A binder for this site has to cover greasy side chains while also satisfying the charged groups and exposed backbone that lie among them. Burying a nonpolar surface is generally favorable, but burying a polar group costs energy unless it finds a partner. The target was a ClpX-type ZB domain-containing protein from Pseudomonadota, and the starting design was a 64-residue minibinder.

Target sequence: MSDEMKYVECCSHGKQQATFVCQHIIQTLRDGQPRGFWSAEPEPGDTRPDSWCSECEDKVTSTGGEWNDESEAFAGVTLLCGACYDRAKEINGLT

Starting binder: GSKRGKFPGEEEILEEYNNFEEEFKRETGAKSISEYLDSEIFEEFLKNASEPVRTYLEFEREFQ

This is the structural model for those sequences.
């Protein structure tokens, strides 16, 4: 797999690294409520690995330990810019 | 570390985002979509976006 950096446009921060998170982590940015912050095993140099909330971690664990159709649908994976990713990580209490 | 890997389907999501951005810029002449987040034409494009792309862009609109 390529390690090529991918980008999105963030209205507040401009061009930012594209990151992938569960839909629930984005709610933390709206309401300030921590939901946990679990991350995939990072590749070398990857400071923003895919991340998800504790409910998603429970879901993937209960459905076999790997992402499958059911746990993916529950996560509702979406994009998030790198700056917002960092903020979500801070609020969700893993830093 | 976690034993689980990345979410599947990320390449498709990125392609959908890039396609949205390219088409929007082509139709509107915009340099960046962030200038148009409050526009009626952006809302029209958003209606046809895939769910991951729509979710991201709706979030961006809220936090402009």
């Amino acid at each position: 797999m390529s390690d090529e950096m991918k980008y999105v446009e963030c209205c507040s921060h401009g061009k930012q690294q594209a990151t992938f998170v569960c839909q629930h982590i984005i709610q933390t940015l709206r309401d300030g409520q921590p939901r946990g912050f679990w991350s995939a095993e990072p590749e070398p140099g990857d400071t923003r690995p895919d991340s998800w909330c504790s409910e998603c971690e429970d879901k993937v664990t209960s459905t076999g330990g790997e992402w499958n159709d059911e746990s993916e649908a529950f996560a509702g994976v979406t994009l998030l810019c790198g700056a917002c990713y960092d903020r979500a990580k801070e609020i969700n209490g893993l830093t | 570390g976690s034993k689980r890997g990345k979410f599947p389907g990320e390449e498709e999501i990125l392609e959908e985002y890039n396609n949205f951005e390219e088409e929007f810029k082509r139709e509107t002449g915009a340099k960046s979509i962030s200038e148009y987040l409050d526009s009626e034409i952006f809302e029209e494009f958003l209606k046809n976006a895939s769910e991951p792309v729509r979710t991201y862009l709706e979030f961006e609109r809220e936090f402009q």

All structures and binding outcomes here came from a predictive model, and none was measured experimentally. Each mutant was made from the working design, meaning the best one found up to that point.

## Mutant 1: F7R/L37I/F59V

Binder F7, in the opening loop, sat among target F20, V21, W52, W67 and V77. Loop residue L37 grazed target C11, and F59 on helix 3 lay against target I26, L29, L80 and C84.

The mutant came out behind in the prediction and was dropped. I37 settled against target C11, but R7 and V59 hardly reached the target, and the opening loop lost backbone hydrogen bonds to target E41 and W67. A charge probably suited the aromatic pocket poorly, though the smaller valine may also have mattered.

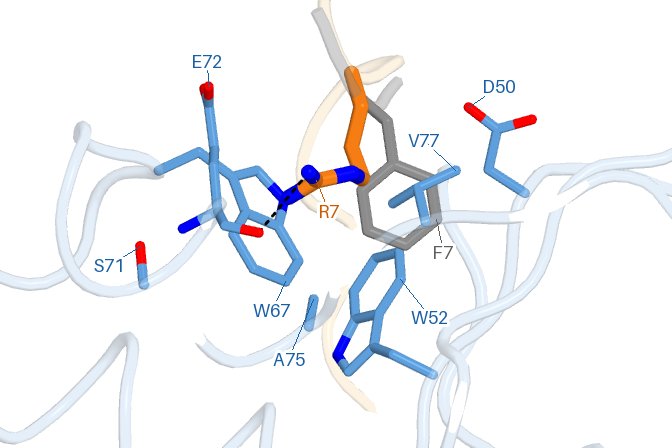
F7R, with the old side chain gray, the new one orange and target residues, including D50, W52, W67 and V77, blue. Each close-up shows one of several predicted models, with close polar atoms joined by dashes; the text follows the consensus of the predictions, so the two can differ.

## Mutant 2: K6N/P8Q/Y17W

Binder K6 rested on target D50, and P8 on target W67 and E72. Y17, on helix 1, covered target V8 and L79 and hydrogen-bonded to the backbone of target E9.

These swaps were predicted to be harmless, but brought no gain and were not kept. N6, Q8 and W17 bonded to the backbones of target D50, W67 and Y7, respectively. Such bonds may only have repaid the cost of displacing water.

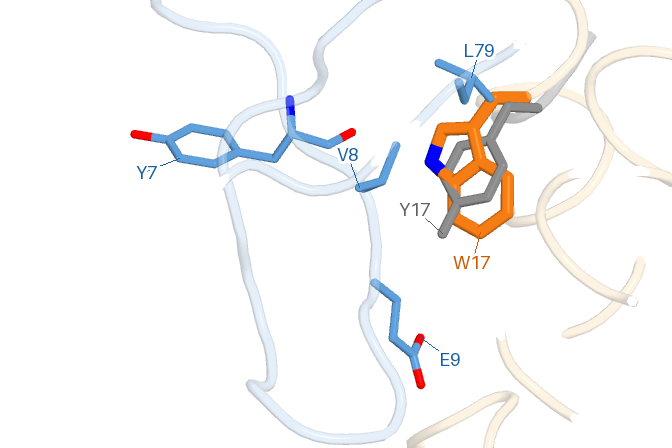
Y17W beside target Y7, V8, E9 and L79.

## Mutant 3: G5E/K6Y

In the opening loop, the backbone of binder G5 bonded to target W67, while binder K6 leaned on target D50.

By the score, the mutant was level with the working design, which stayed. E5 kept the backbone bond, and Y6 spread over target A40, P42, E43, P49 and D50 and bonded to target D46. The contacts did not explain why this wider footprint earned nothing.

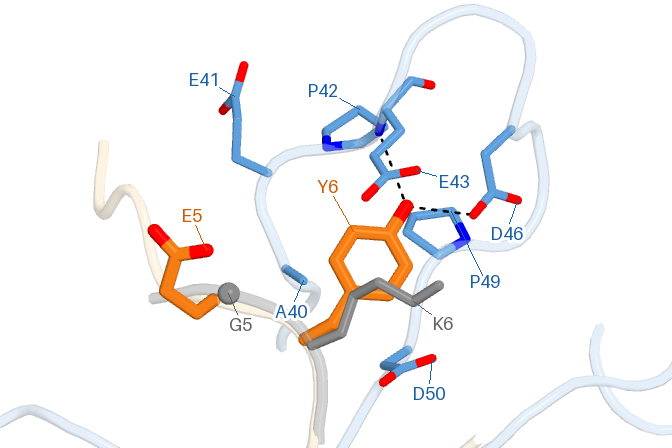
K6Y and G5E with target residues including A40, P42, E43, D46 and D50.

## Mutant 4: T55S/E62D

On helix 3, binder T55 touched target T78, and E62 formed a salt bridge with target R30.

Trimming both was expected neither to help nor to hurt, and the swaps were set aside. S55 hydrogen-bonded to target T78 and D62 preserved the salt bridge, so the smaller residues apparently did equivalent work.

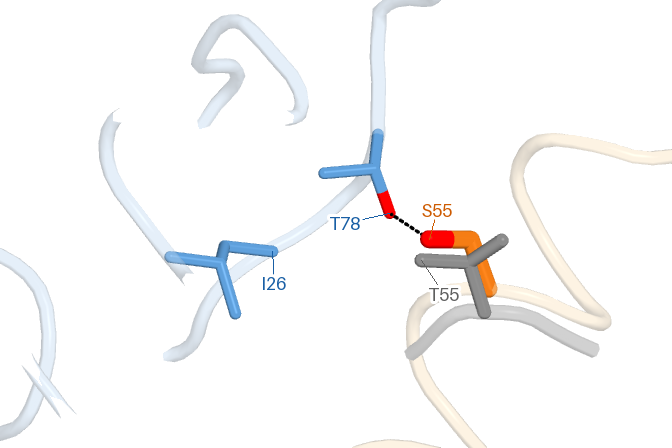
T55S near target I26 and T78.

## Mutant 5: E10D/Y17A/S34Q

Binder E10, on helix 1, lay on target F20 near the like charge of target D50. Y17 covered target V8 and L79, while loop residue S34 bonded to target E9 and touched target C11.

The prediction was a tie, leaving the working design unchanged. D10 remained near target D50, Q34 bonded to the backbone of target E9, and A17 only brushed target L79. The ring at binder position 17 thus seemed dispensable, at least in this combination.

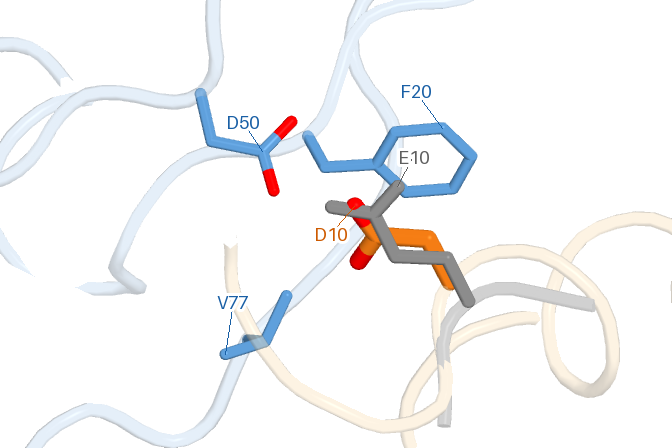
E10D with target F20, D50 and V77.

## Mutant 6: K6R/I33A/S34A

Binder K6 contacted target D50, and both S34 and the backbone of I33 hydrogen-bonded to target E9.

By the model, this mutant was about as likely to bind as before, and it was not adopted. R6 stayed on target D50 and A34 on target C11, but binder residues 32 to 34 lost their bonds to target E9. Those bonds probably contributed little net stability.

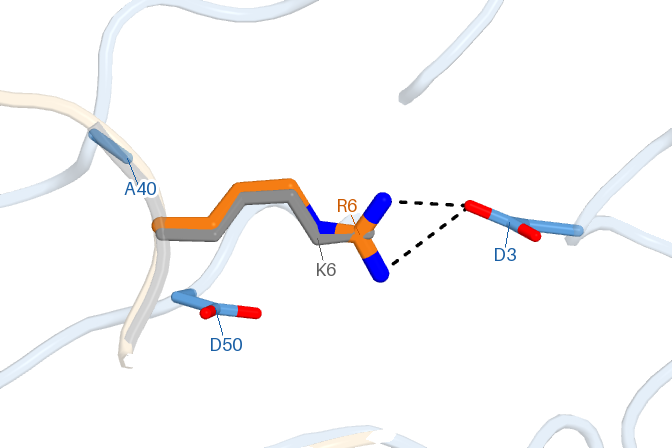
K6R alongside target D3, A40 and D50.

## Mutant 7: E10W/I33H/Y56H

Binder E10 touched target F20, and the I33 backbone bonded to target E9. Y56, on helix 3, nestled against target V8, L79 and L80 and bonded to the backbone of target E9.

The combination was predicted to be harmful and was discarded. W10 reached target K6 and F20, and H33 rested on target E9. H56 held target L79 but let go of target V8 and L80. The smaller, more polar ring plausibly covered this patch less well, although its effect was not isolated.

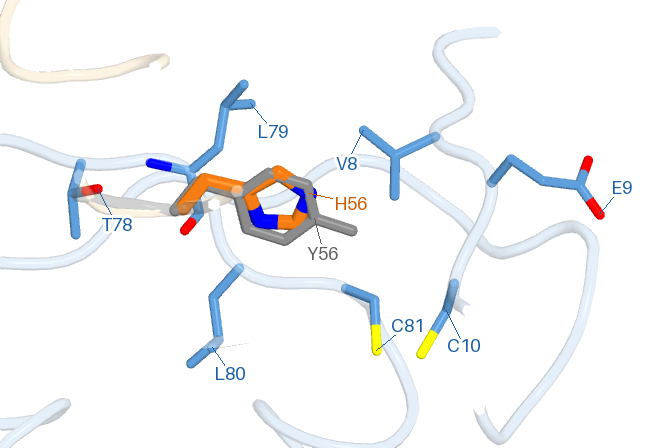
Y56H among target residues including V8, E9, L79 and L80.

## Mutant 8: E10A

This swap removed the binder glutamate that lay against target F20, close to the acidic target D50.

It came out even in the prediction and was not retained. A10 still touched target F20, and binder I13 picked up target V77. The charge repulsion had presumably been mild.

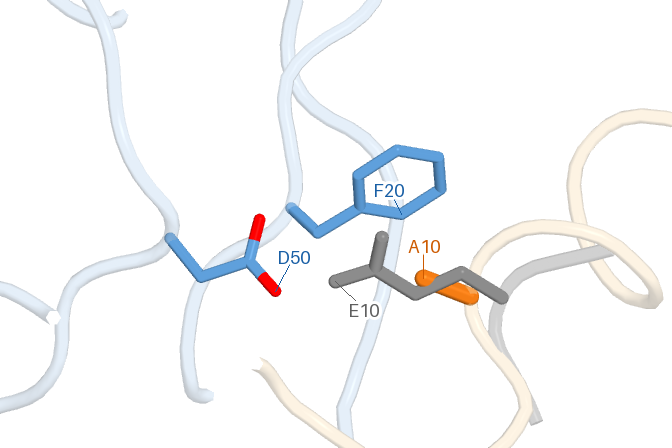
E10A next to target F20 and D50.

## Mutant 9: E60Q

Binder E60, on helix 3, sat against target C10 and hydrogen-bonded to the backbone of target C11.

The swap was predicted to be helpful, and it entered the working design. Q60 kept those contacts and also pressed against target C11. A neutral amide is cheaper to pull out of water than a carboxylate and can donate hydrogen bonds, which may have suited this cysteine-rich spot.

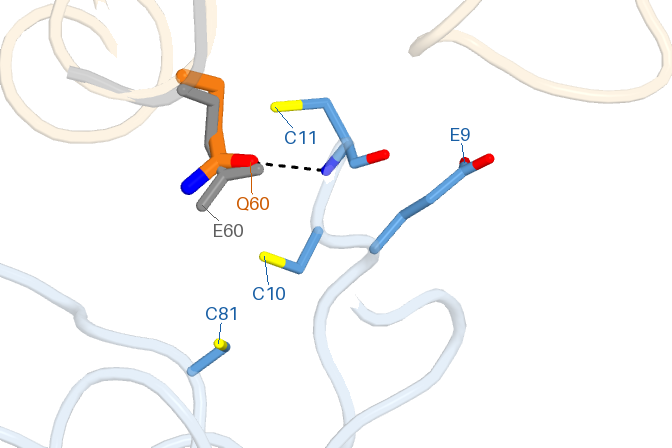
E60Q with target E9, C10, C11 and C81.

## Mutant 10: G9S/E10A/L14M

On helix 1, binder G9 had no lasting target contact, E10 touched target F20, and L14 lay on target K6 and F20.

This mutant came out ahead in the prediction, and all three swaps were carried forward. S9 bonded to target E72 through both backbone and side chain, A10 stayed on target F20 without the charge, and M14 extended to target A18. Since E10A alone had changed little, the gain probably involved S9, M14 or the combination.

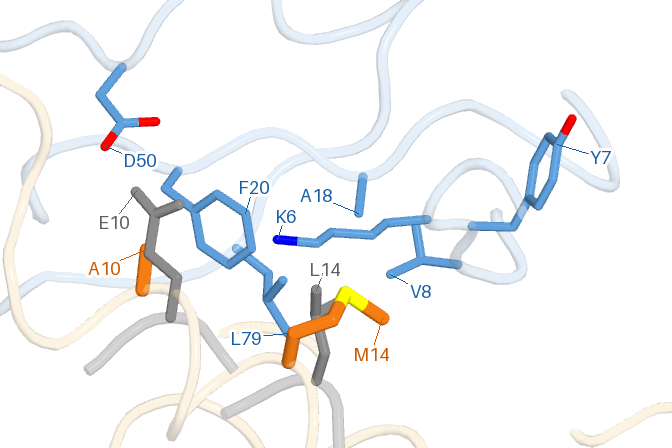
L14M and E10A near target residues including K6, A18, F20 and D50.

## Mutant 11: Y17L/F59E/F63R

Binder Y17 lay over target V8 and L79. F59 covered target I26, L29, R30 and L80, with F63 also on target L29 and R30.

The mutant was far less likely to bind, by the model, and was rejected. L17 retained only target L79, E59 formed a salt bridge with target R30, and R63 made just glancing contact. Because alanine had been tolerated at position 17, the likelier cause was replacing the nonpolar cover on helix 3 with charges.

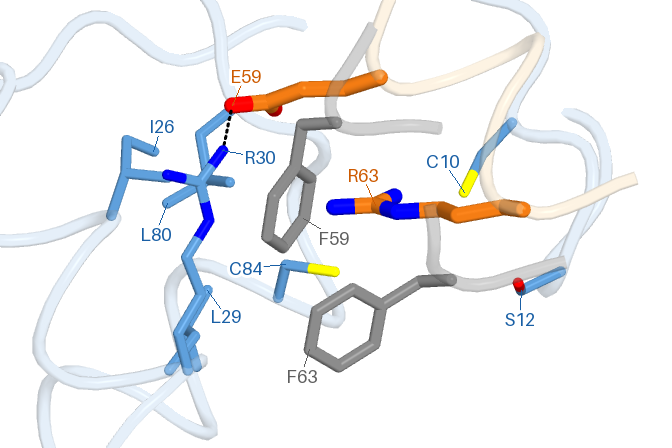
F59E and F63R with target residues including I26, L29, R30 and L80.

## Mutant 12: F59I

Here the only residue changed was binder F59, whose ring spanned target I26, L29, R30 and L80.

Isoleucine was predicted to be harmless, though the working design kept phenylalanine. I59 touched only target I26, and binder Q60 slipped off target C10. An aromatic ring therefore seemed unnecessary at position 59, where a fairly large aliphatic side chain could serve.

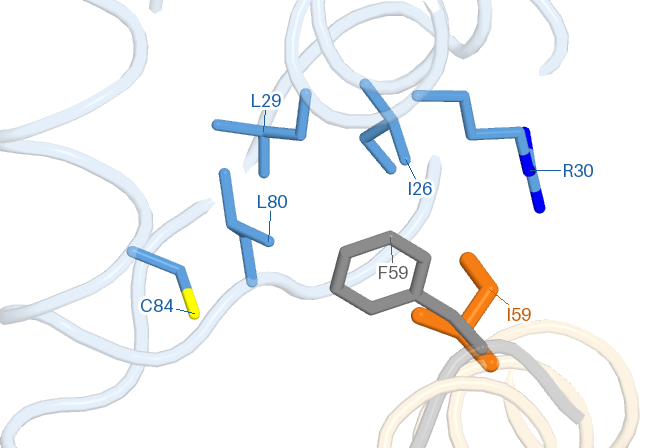
F59I facing target I26, L29, R30, L80 and C84.

## Mutant 13: S2I

Near the binder's N terminus, S2 only skimmed target W38, S39, E41, W52 and E57.

The score put this mutant on a par with the working design, so nothing was carried forward. I2 found no stable partner, although binder K3 came to rest on target E41. A greasy side chain presumably offered little with nothing to cover.

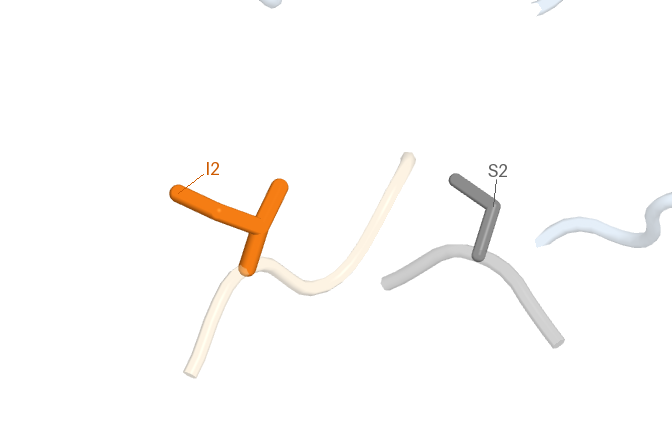
S2I, with the old binder laid onto the new pose and no target residue close enough to draw.

## Mutant 14: M14F/Y17R

Binder M14 lay on target K6, A18 and F20. A helical turn away, Y17 covered target V8 and L79 and bonded to the backbone of target E9.

The pair was expected to hurt badly and was dropped. F14 added target Y7, and R17 stayed on target V8 and L79, but binder positions 17, 32 and 33 lost their bonds to target E9. Similar losses had been tolerated earlier, so a charge on nonpolar surface or crowding by F14 seemed more likely explanations.

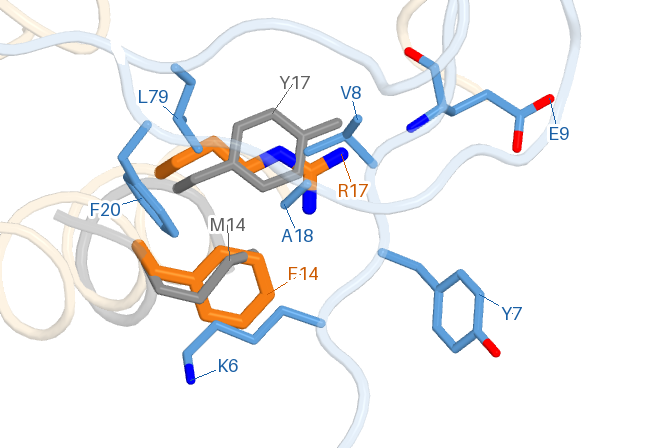
M14F and Y17R with target residues including Y7, V8, E9, F20 and L79.

## Mutant 15: F7W/Y56S/F59Y

Binder F7 filled the pocket around target F20, W52 and W67. Y56 covered target V8, L79 and L80, and F59 covered target I26, L29, R30 and L80.

This mutant was far inferior by the score and was not kept. W7 reached additional target residues C22, E72 and A75, but binder P8 lost target W67. S56 gave up target V8 and L80, and Y59 left target L29 and L80. An overfilled pocket and thinner packing along helix 3 could each have contributed.

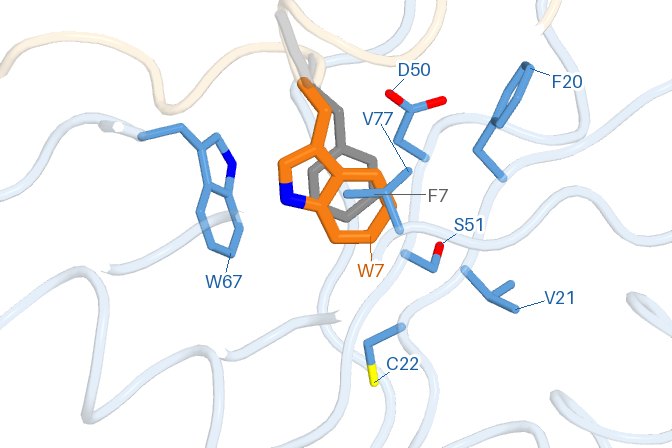
F7W among target residues including F20, V21, C22, W67 and V77.

## Mutant 16: S34M/T55M

Binder S34 touched target C11 and bonded through its backbone to target E9, while T55 rested on target T78.

By the model, the mutant was more likely to bind, and it became the working design. M34 lay along target E9, C10 and C11, and M55 reached target Q23 as well as T78. The long, flexible methionines probably covered surface that shorter residues had missed, though neither was tested alone.

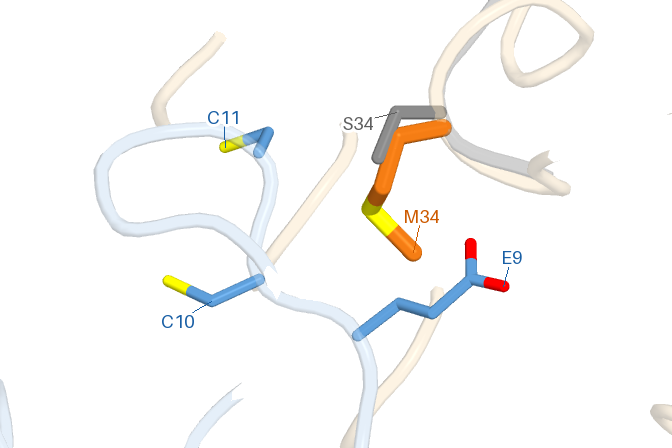
S34M beside target E9, C10 and C11.

## The resulting design

The best design overall was mutant 16, carrying G9S/E10A/L14M/S34M/T55M/E60Q. It came out far ahead of the start in the prediction, with a confidently modelled interface.

Final binder: GSKRGKFPSAEEIMEEYNNFEEEFKRETGAKSIMEYLDSEIFEEFLKNASEPVRMYLEFQREFQ

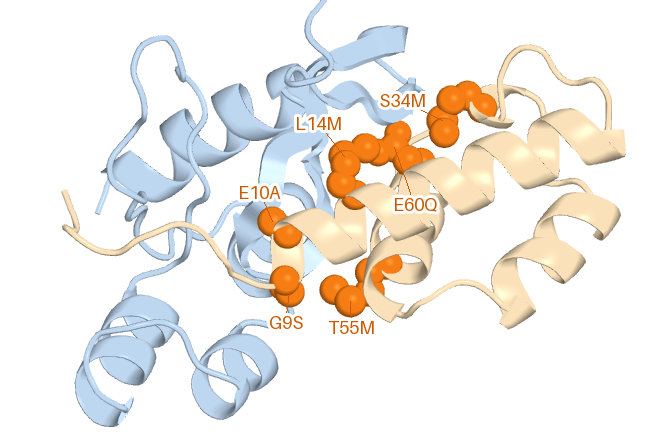
The whole final complex, with the target pale blue, the binder pale orange and side chains that differ from the start as orange spheres.

## What this target wanted

The predictions favored phenylalanine at binder position 7 in the target's aromatic pocket, tyrosine at 56 over target V8, L79 and L80, and phenylalanine or isoleucine at 59 against target I26, with binder F63 nearby. The evidence for positions 7, 56 and 63 came only from combined swaps.

Around that core, they favored a neutral amide at binder position 60, the set of serine, alanine and methionine at 9, 10 and 14, and paired methionines at 34 and 55. Binder positions 2, 5 and 6 tolerated the swaps tried.

They disfavored mutants that put charges at binder positions 7, 17, 59 or 63, enlarged 7 or 14, or shrank 56, although these changes always came with others. Extra contacts alone did not ensure better predicted binding, and the safest pattern was to keep the target's greasy patches covered by uncharged side chains that fitted them.